# Mutating a minibinder against a DUF4279 protein

The target is a DUF4279 domain-containing protein from Amycolatopsis.

Target sequence: MGEIDYRTQGSWAKVSLRVPLGALSLEQVERIVGRPTDLDGRGRPSDHWWIVDFYGKEGESLERQLDLLAEMICTYREGLIEVGRQADGINVFIGWEPRRGQDSVGFDANLISSLAEIGGRIILDIMTDDCDHDCESIS

Starting minibinder: MSERELERALRARKRELLRYLRRNWKRMSREEIRQEIVDFVIRETGLPRDEAEEIVDLEFGEVKNSRDLGYFLSVLLYMIIYALRELARR

Predicted structure:
């Protein structure tokens, strides 16, 4: 009784845009884009990434996070284009647990075009409720 | 092997690790889970254990459940790819 059946709750998602450091230092990416890095999981600037996180503590929907991503790319367009040329990549990491039964997400043309322009790629990791009945299923 | 083929193979091995860890999550301590992931990084990169631990520890502290684990391993996969590129330059 005390456990919440997460299968009946809304979807869960985390979206981040990340630039690997190496070809460019953190300071260089920050200068070129015009935006400081978000902090890593230890609460510090990452040694490996320049980061923009779009998820909050309260689990913003995937659709909302994609809207925020599009807004961020628009705001920093010229810097992101330049970073896309110089860095080892621009990666959009999406972790998504869809609602049970059916769920969907749309990527509109503006976001798709913006990602192509900056040389960004999407890495979509879709988490079903269970690869195995013993992990996260209610049996 | 092309980079695309490397990514595909690495993603498949990551998926196997994720399946294993999720299946055994309740039977493993946090440190045991961490060491499995460190072992994975060592196998995929050949890095010394201390360097592999450094990579894993950057974000592992935020892993509290299977949702976090999947996302963490997705990011970790690309840290491995970038580590392999650096090693190839030496």
């Amino acid at each position: 009784m005390g456990e919440i059946d997460y299968r009946t709750q809304g979807s869960w998602a985390k979206v981040s845009l990340r630039v690997p450091l190496g070809a460019l230092s953190l300071e260089q990416v920050e200068r070129i884009v015009g935006r400081p890095t978000d902090l890593d999981g230890r609460g510090r600037p990452s040694d490996h990434w320049w980061i923009v996180d779009f998820y909050g503590k309260e689990g913003e929907s995937l659709e909302r996070q994609l809207d925020l991503l599009a807004e961020m790319i628009c705001t920093y367009r010229e810097g992101l284009i330049e970073v896309g040329r110089q860095a080892d990549g621009i990666n959009v990491f999406i972790g998504w647990e869809p609602r049970r039964g059916q769920d969907s997400v749309g990527f509109d043309a503006n976001l798709i075009s913006s990602l192509a322009e900056i040389g960004g790629r999407i890495i979509l990791d879709i988490m079903t409720d269970d690869c195995d009945h013993d992990c996260e299923s209610i049996s | 092997m092309s980079e695309r083929e490397l990514e595909r193979a690495l993603r498949a091995r990551k998926r196997e690790l994720l399946r294993y860890l999720r299946r055994n999550w309740k039977r493993m301590s946090r440190e045991e889970i961490r060491q499995e992931i460190v072992d994975f990084v060592i196998r995929e990169t050949g890095l010394p254990r201390d360097e592999a631990e450094e990579i894993v520890d950057l974000e592992f502290g935020e892993v509290k459940n299977s949702r976090d684990l999947g996302y963490f391993l997705s990011v970790l996969l690309y840290m491995i790819i970038y580590a392999l590129r650096e090693l190839a330059r030496r």

All structures and binding effects described here are predicted by computation, not measured.

## Step 1: E62Q/R67Q

Problem: Binder E62 rests against target G41, while binder R67 touches target W12 and forms a salt bridge with E97. What happens when both become glutamine?

Solution: The pair is computed to be neutral, so the starting design remains the incumbent, the best so far. Q62 hydrogen-bonds to target Y55, and Q67 reaches target M127 and hydrogen-bonds to E97, perhaps offsetting the lost bridge.

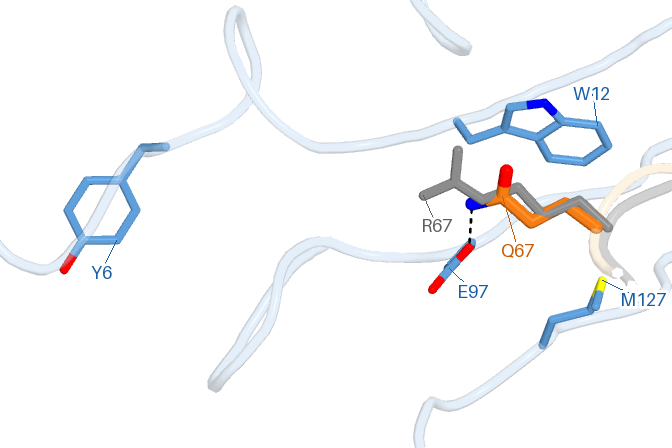
R67Q near target W12, E97 and M127, with the old side chain gray, the new one orange and target residues blue. These views use one predicted model apiece and draw its polar contacts as dashes; the discussion ignores those that don't recur across predictions.

## Step 2: R67L

Problem: Leucine cannot replace R67's polar bond to target E97. Does that matter?

Solution: Predicted stability holds steady, and the incumbent stays. L67 touches target W12, E97 and M127, suggesting that packing can substitute for charge here.

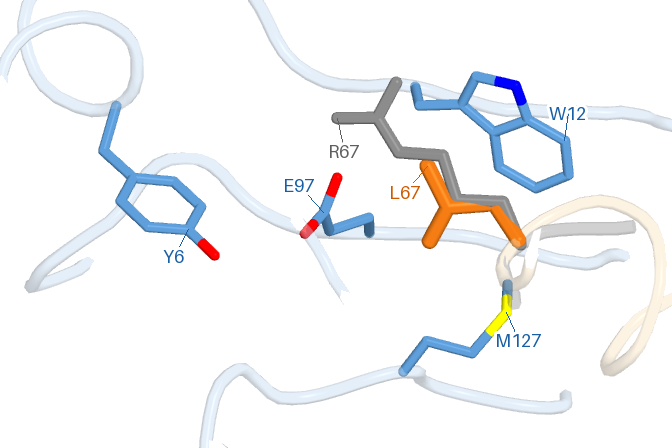
R67L beside target W12, E97 and M127.

## Step 3: L58Y/S74L

Problem: Binder L58 touches target H48, and binder S74 touches target D125. How do larger side chains fare?

Solution: L58Y/S74L is predicted to stabilize the complex and becomes the incumbent. Y58 lies against target loop residues R42, D47 and H48, hydrogen-bonding to D47 and, backbone to backbone, to G41. L74 adds contact with F93 on a target strand. Loop anchoring, hydrophobic burial or both could be responsible.

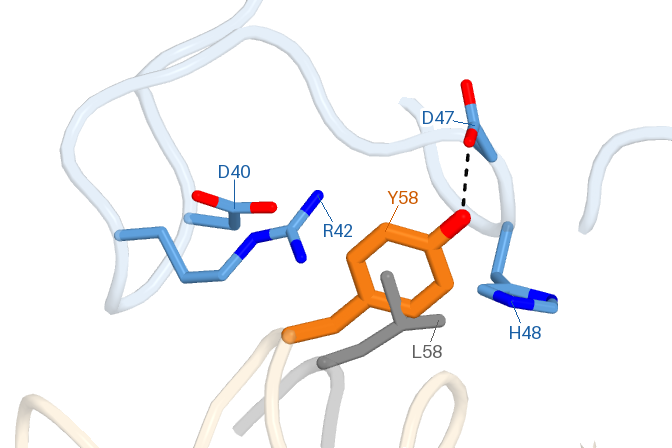
L58Y among target D40, R42, D47 and H48.

## Step 4: Y78R

Problem: On binder helix 4, Y78 covers target W49, F93 and I123. What does arginine do there?

Solution: The mutation is computed to be unfavorable and is dropped. R78 keeps those neighbors but brings positive charge near target R121, probably a poor trade for an aromatic ring on a hydrophobic patch.

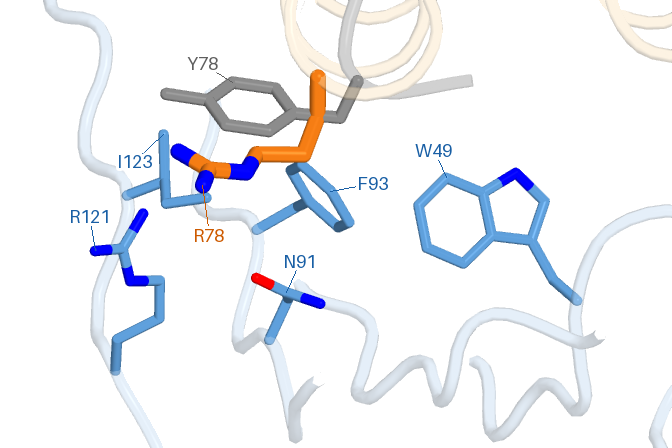
Y78R with target W49, F93, R121 and I123.

## Step 5: Y78M

Problem: Can uncharged methionine take Y78's place against target W49, F93 and I123?

Solution: Y78M is predicted to destabilize the complex, so tyrosine stays. All three contacts persist, leaving the loss unexplained, though a flat ring may fit better than a flexible chain.

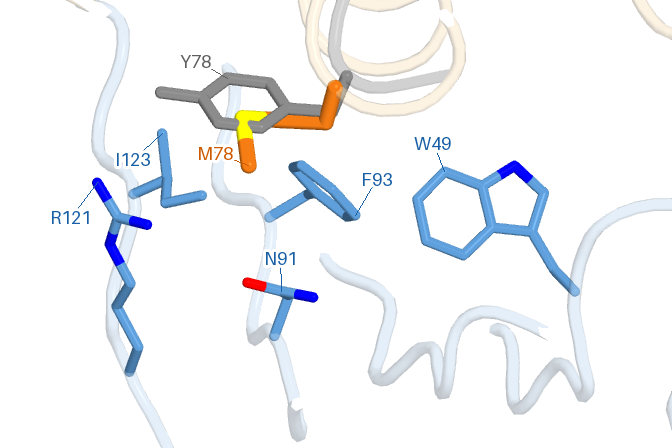
Y78M with target W49, F93 and I123.

## Step 6: R22E/V75A

Problem: Binder R22 forms a salt bridge with target E97, and binder V75 sits against target R18, W49 and F93. What follows from reversing the charge and trimming the valine?

Solution: The pair is computed to be strongly unfavorable and is discarded. The binder shifts: E22 meets target H133, A75 retains only target F93, and binder Y58 loses its loop hydrogen bonds. Either the broken bridge or the reduced packing could drive this.

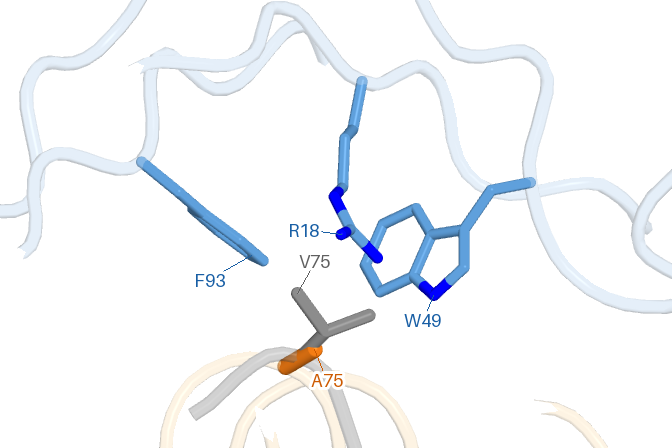
V75A facing target R18, W49 and F93.

## Step 7: E59H/Y71K

Problem: Binder E59 pairs with target R18. Binder Y71 touches target W12, K14, Y55 and F93 and hydrogen-bonds to S16. What if they become histidine and lysine?

Solution: This is predicted to destabilize the complex greatly, and the incumbent stands. No reliable binding arrangement emerges, so new contacts are unknown. Losing a salt bridge and placing lysine near target K14 are both plausible causes.

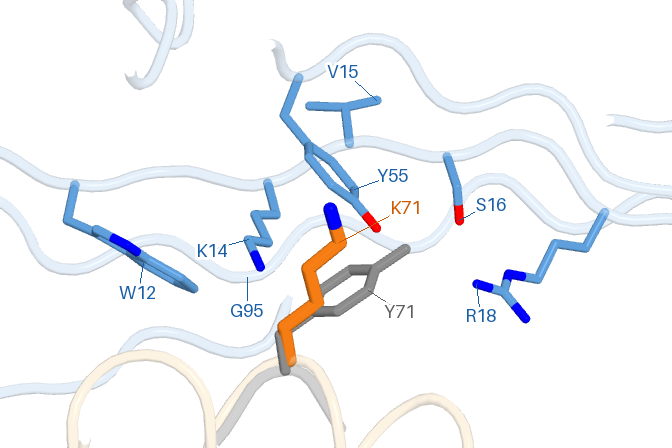
Y71K laid onto the incumbent's pose, near target W12, K14, S16 and Y55.

## Step 8: Y71D

Problem: What if only Y71 changes, trading its broad contact around target K14 for aspartate's negative charge?

Solution: The trade is computed to be unfavorable and is not kept. D71 touches only target K14, suggesting that an opposite charge cannot replace the ring's coverage.

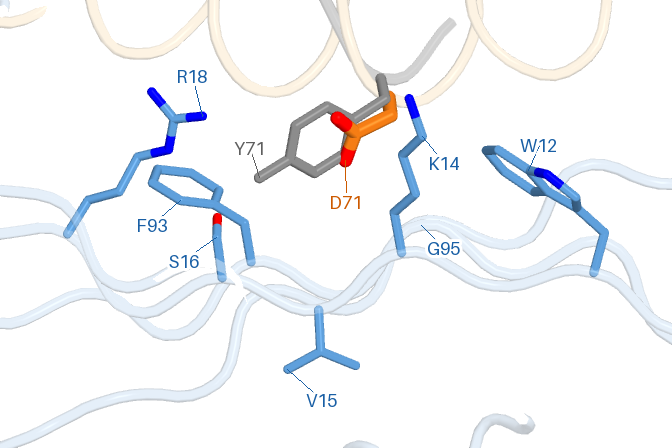
Y71D near target W12, K14, S16 and F93.

## Step 9: E54K

Problem: Binder E54 lies near target D47, another negative charge. What does reversing it do?

Solution: Predicted stability is essentially unchanged, and E54 stays. K54 finds no lasting partner, so the original repulsion probably costs little.

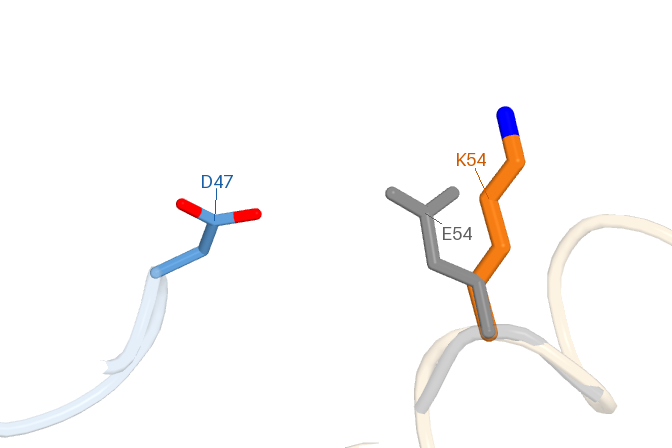
E54K beside target D47.

## Step 10: Y78N/R89W

Problem: Binder Y78 spans target W49, F93 and I123, while binder R89 pairs with target D88. How do asparagine and tryptophan compare?

Solution: Together they are predicted to destabilize the complex and are dropped. N78 reaches only target F93, and W89 makes no persistent contact. Lost packing and the lost salt bridge may both contribute.

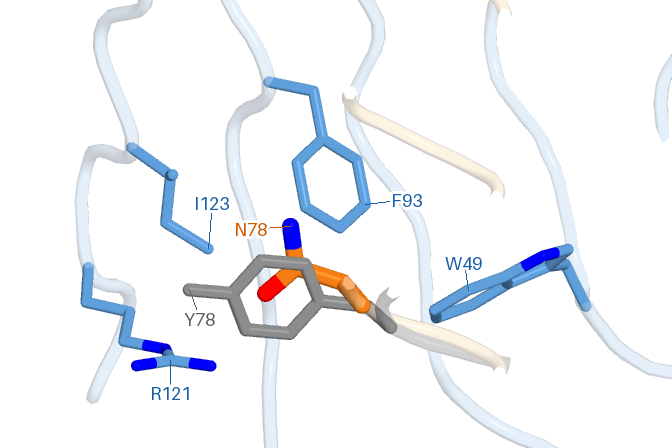
Y78N with target W49, F93 and I123.

## Step 11: V75D

Problem: Binder V75 touches positively charged target R18 as well as W49 and F93. Does an acid suit this spot?

Solution: V75D is computed to be unfavorable, leaving the incumbent in place. D75 bridges to target R18 and hydrogen-bonds to W49, but binder E59 loses its own bridge to that arginine, and binder Y58 loses its loop hydrogen bonds. The new acid seems to compete for an occupied partner.

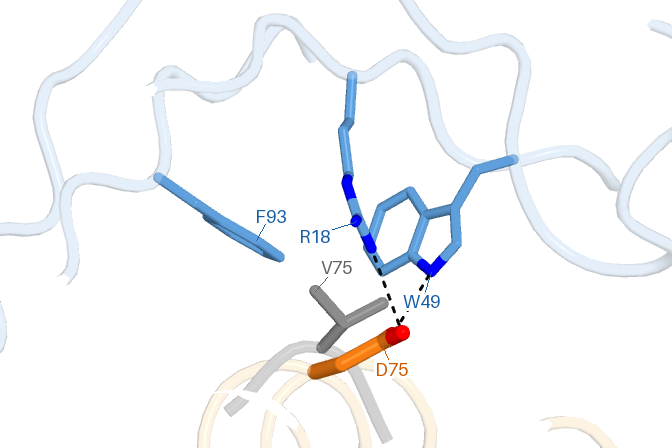
V75D facing target R18, W49 and F93.

## Step 12: L18F

Problem: On binder helix 1, L18 only grazes target M127. What does phenylalanine change?

Solution: L18F is computed to be favorable and joins the incumbent. F18 settles against target M127, and binder R22 gains a hydrogen bond to the target's T128 backbone. The larger ring probably closes a gap, and methionine makes a good partner for aromatics.

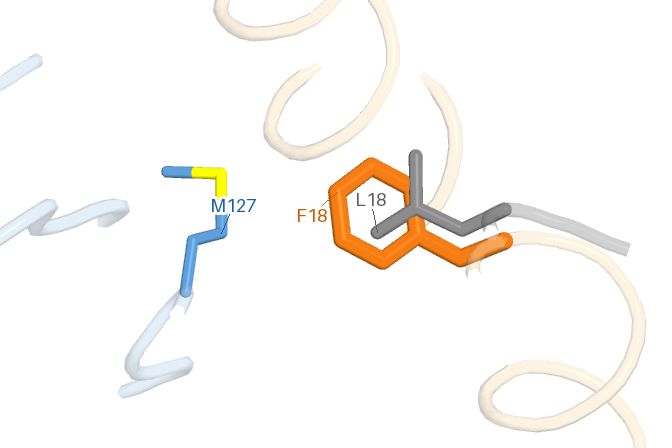
L18F beside target M127.

## Step 13: V75L/M79E

Problem: Binder V75 contacts target R18, W49 and F93, and binder M79 contacts target H48 and W49. What comes of enlarging one and charging the other?

Solution: The pair is predicted to stabilize the complex and is carried forward. L75 lies against target R18 and F93, while E79 hydrogen-bonds to target H48 and W49. Binder Y58 and E59 gain hydrogen bonds to the target's loop backbone, although binder Y82 loses target W49 and N91. Fuller packing and new polar bonds may both help, but their shares cannot be separated.

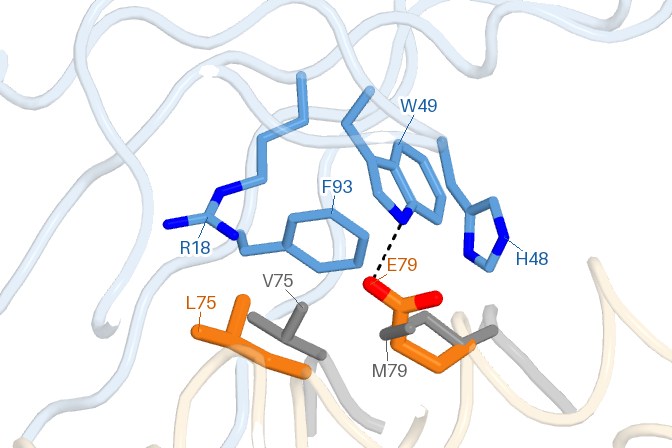
V75L/M79E with target R18, H48, W49 and F93.

## Step 14: E62D/R89Y

Problem: Binder E62 touches target G41, and binder R89 now has no regular partner. Do aspartate and tyrosine make a difference?

Solution: The computed effect is neutral, and neither is adopted. D62 merely brushes target D40 and G41 and Y89 remains unengaged, suggesting both positions are peripheral.

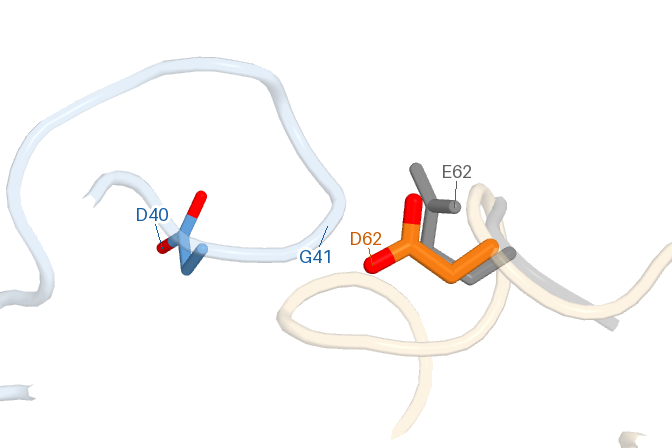
E62D near target D40 and G41.

## Step 15: Y71F/Y78H

Problem: Binder Y71 hydrogen-bonds to target S16, and binder Y78 covers target W49, F93 and I123. What happens with different rings?

Solution: Predicted stability is about the same, so both tyrosines stay. F71 loses the hydrogen bond but touches target K14, Y55, F93 and G95, while H78 keeps target W49 and F93. The rings appear to matter more than their hydroxyls.

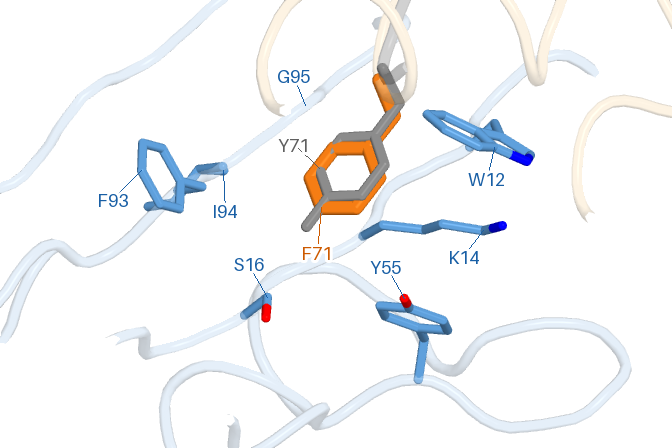
Y71F among target K14, S16, Y55, F93 and G95.

## Step 16: R22D/E59Y

Problem: Binder R22 bonds to the target's T128 backbone, and binder E59 engages target R18, D40 and G41. How do aspartate and tyrosine fare here?

Solution: Computed to be unfavorable, the pair is set aside. D22 only skims target H133, Y59 hardly reaches target R18 and W49, and binder F18 leaves target M127. Lost polar anchors are a likely cause, though neither mutation is isolated.

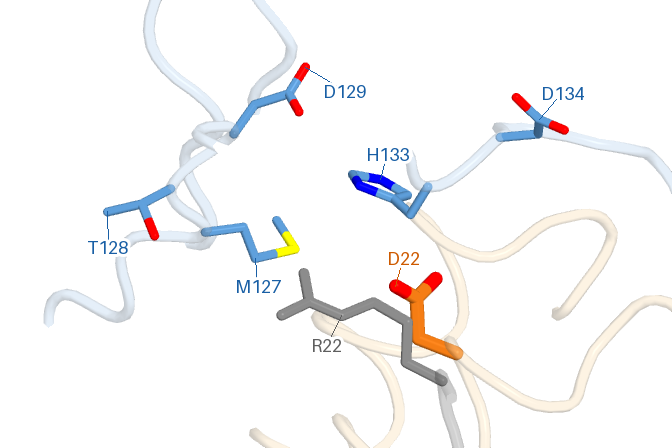
R22D near target M127, T128 and H133.

## Step 17: K26R

Problem: Binder K26 forms a salt bridge with target E136. Does arginine behave differently?

Solution: The swap is computed to be neutral, and lysine stays. R26 has no stable contact, but binder R19 gains a bridge to target D130, possibly compensating.

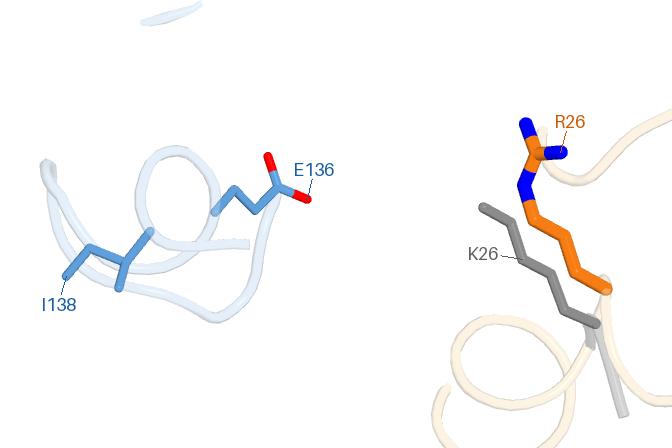
K26R beside target E136 and I138.

## Step 18: Y78D

Problem: Binder Y78 lies on target W49, F93 and I123, with R121 nearby. What does a negative charge do?

Solution: Y78D is predicted to destabilize the complex severely and is rejected. D78 touches target W49 and F93 and hydrogen-bonds to N91, but loses I123, while binder Y71 slips off target F93. Stripping water from a carboxylate against this hydrophobic surface probably costs far more than the hydrogen bond returns.

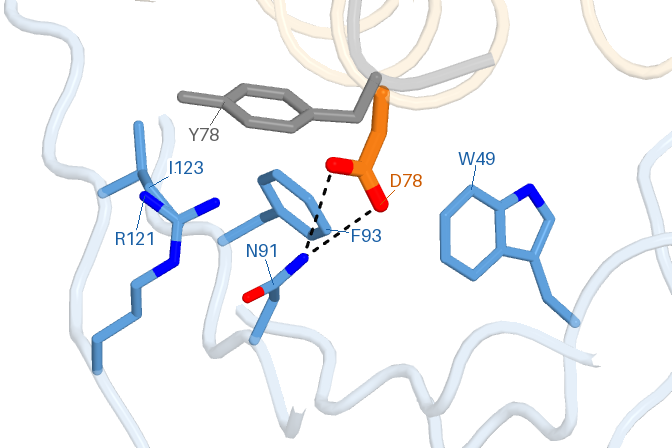
Y78D with target W49, N91, F93, R121 and I123.

## Step 19: Y78H/R85K

Problem: Binder Y78 occupies that same patch, while binder R85 just grazes target D88. What do histidine and lysine bring?

Solution: Little changes in predicted stability, and the incumbent remains. H78 holds target W49 and F93, and K85 stays at the fringe of target D88. This again suggests that a flat ring is what position 78 needs.

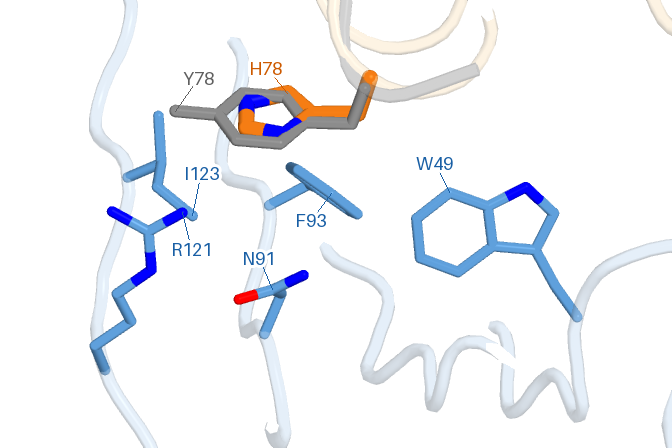
Y78H with target W49, F93 and I123.

## What this target wants

The best design carries L18F/L58Y/S74L/V75L/M79E. It is computed to be far more favorable than the start, with a confidently predicted interface.

Final sequence: MSERELERALRARKRELFRYLRRNWKRMSREEIRQEIVDFVIRETGLPRDEAEEIVDYEFGEVKNSRDLGYFLLLLLYEIIYALRELARR

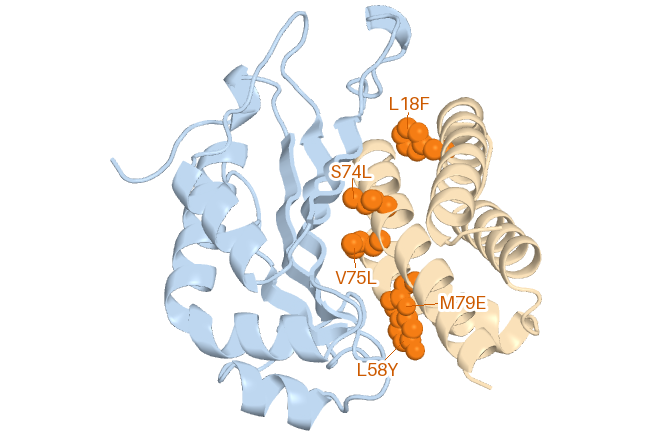
The final complex, with the target pale blue, the binder pale orange and side chains that differ from the start as orange spheres.

The predictions favor a largely hydrophobic face on binder helix 4, laid across the target's strands around F93. Binder positions 71 and 78 want aromatic rings: tyrosine serves at both, with phenylalanine tolerated at 71 and histidine at 78. Leucines at 74 and 75 and a hydrogen-bonding glutamate at 79 complete the face, though each arrives in a paired mutation.

On helix 3, the predictions favor Y58, also introduced in a pair, against the target's loops, and E59 paired with target R18. On helix 1, they favor F18 against target M127, with R22 retained nearby. Binder positions 26, 54, 62, 67 and 85 appear more forgiving.

The models argue against acids at binder positions 71, 75 and 78, even with a positive target residue close by, and against non-aromatic residues at 78. Shrinking position 75, making 22 acidic and replacing E59 also look risky, on the evidence of paired mutations alone.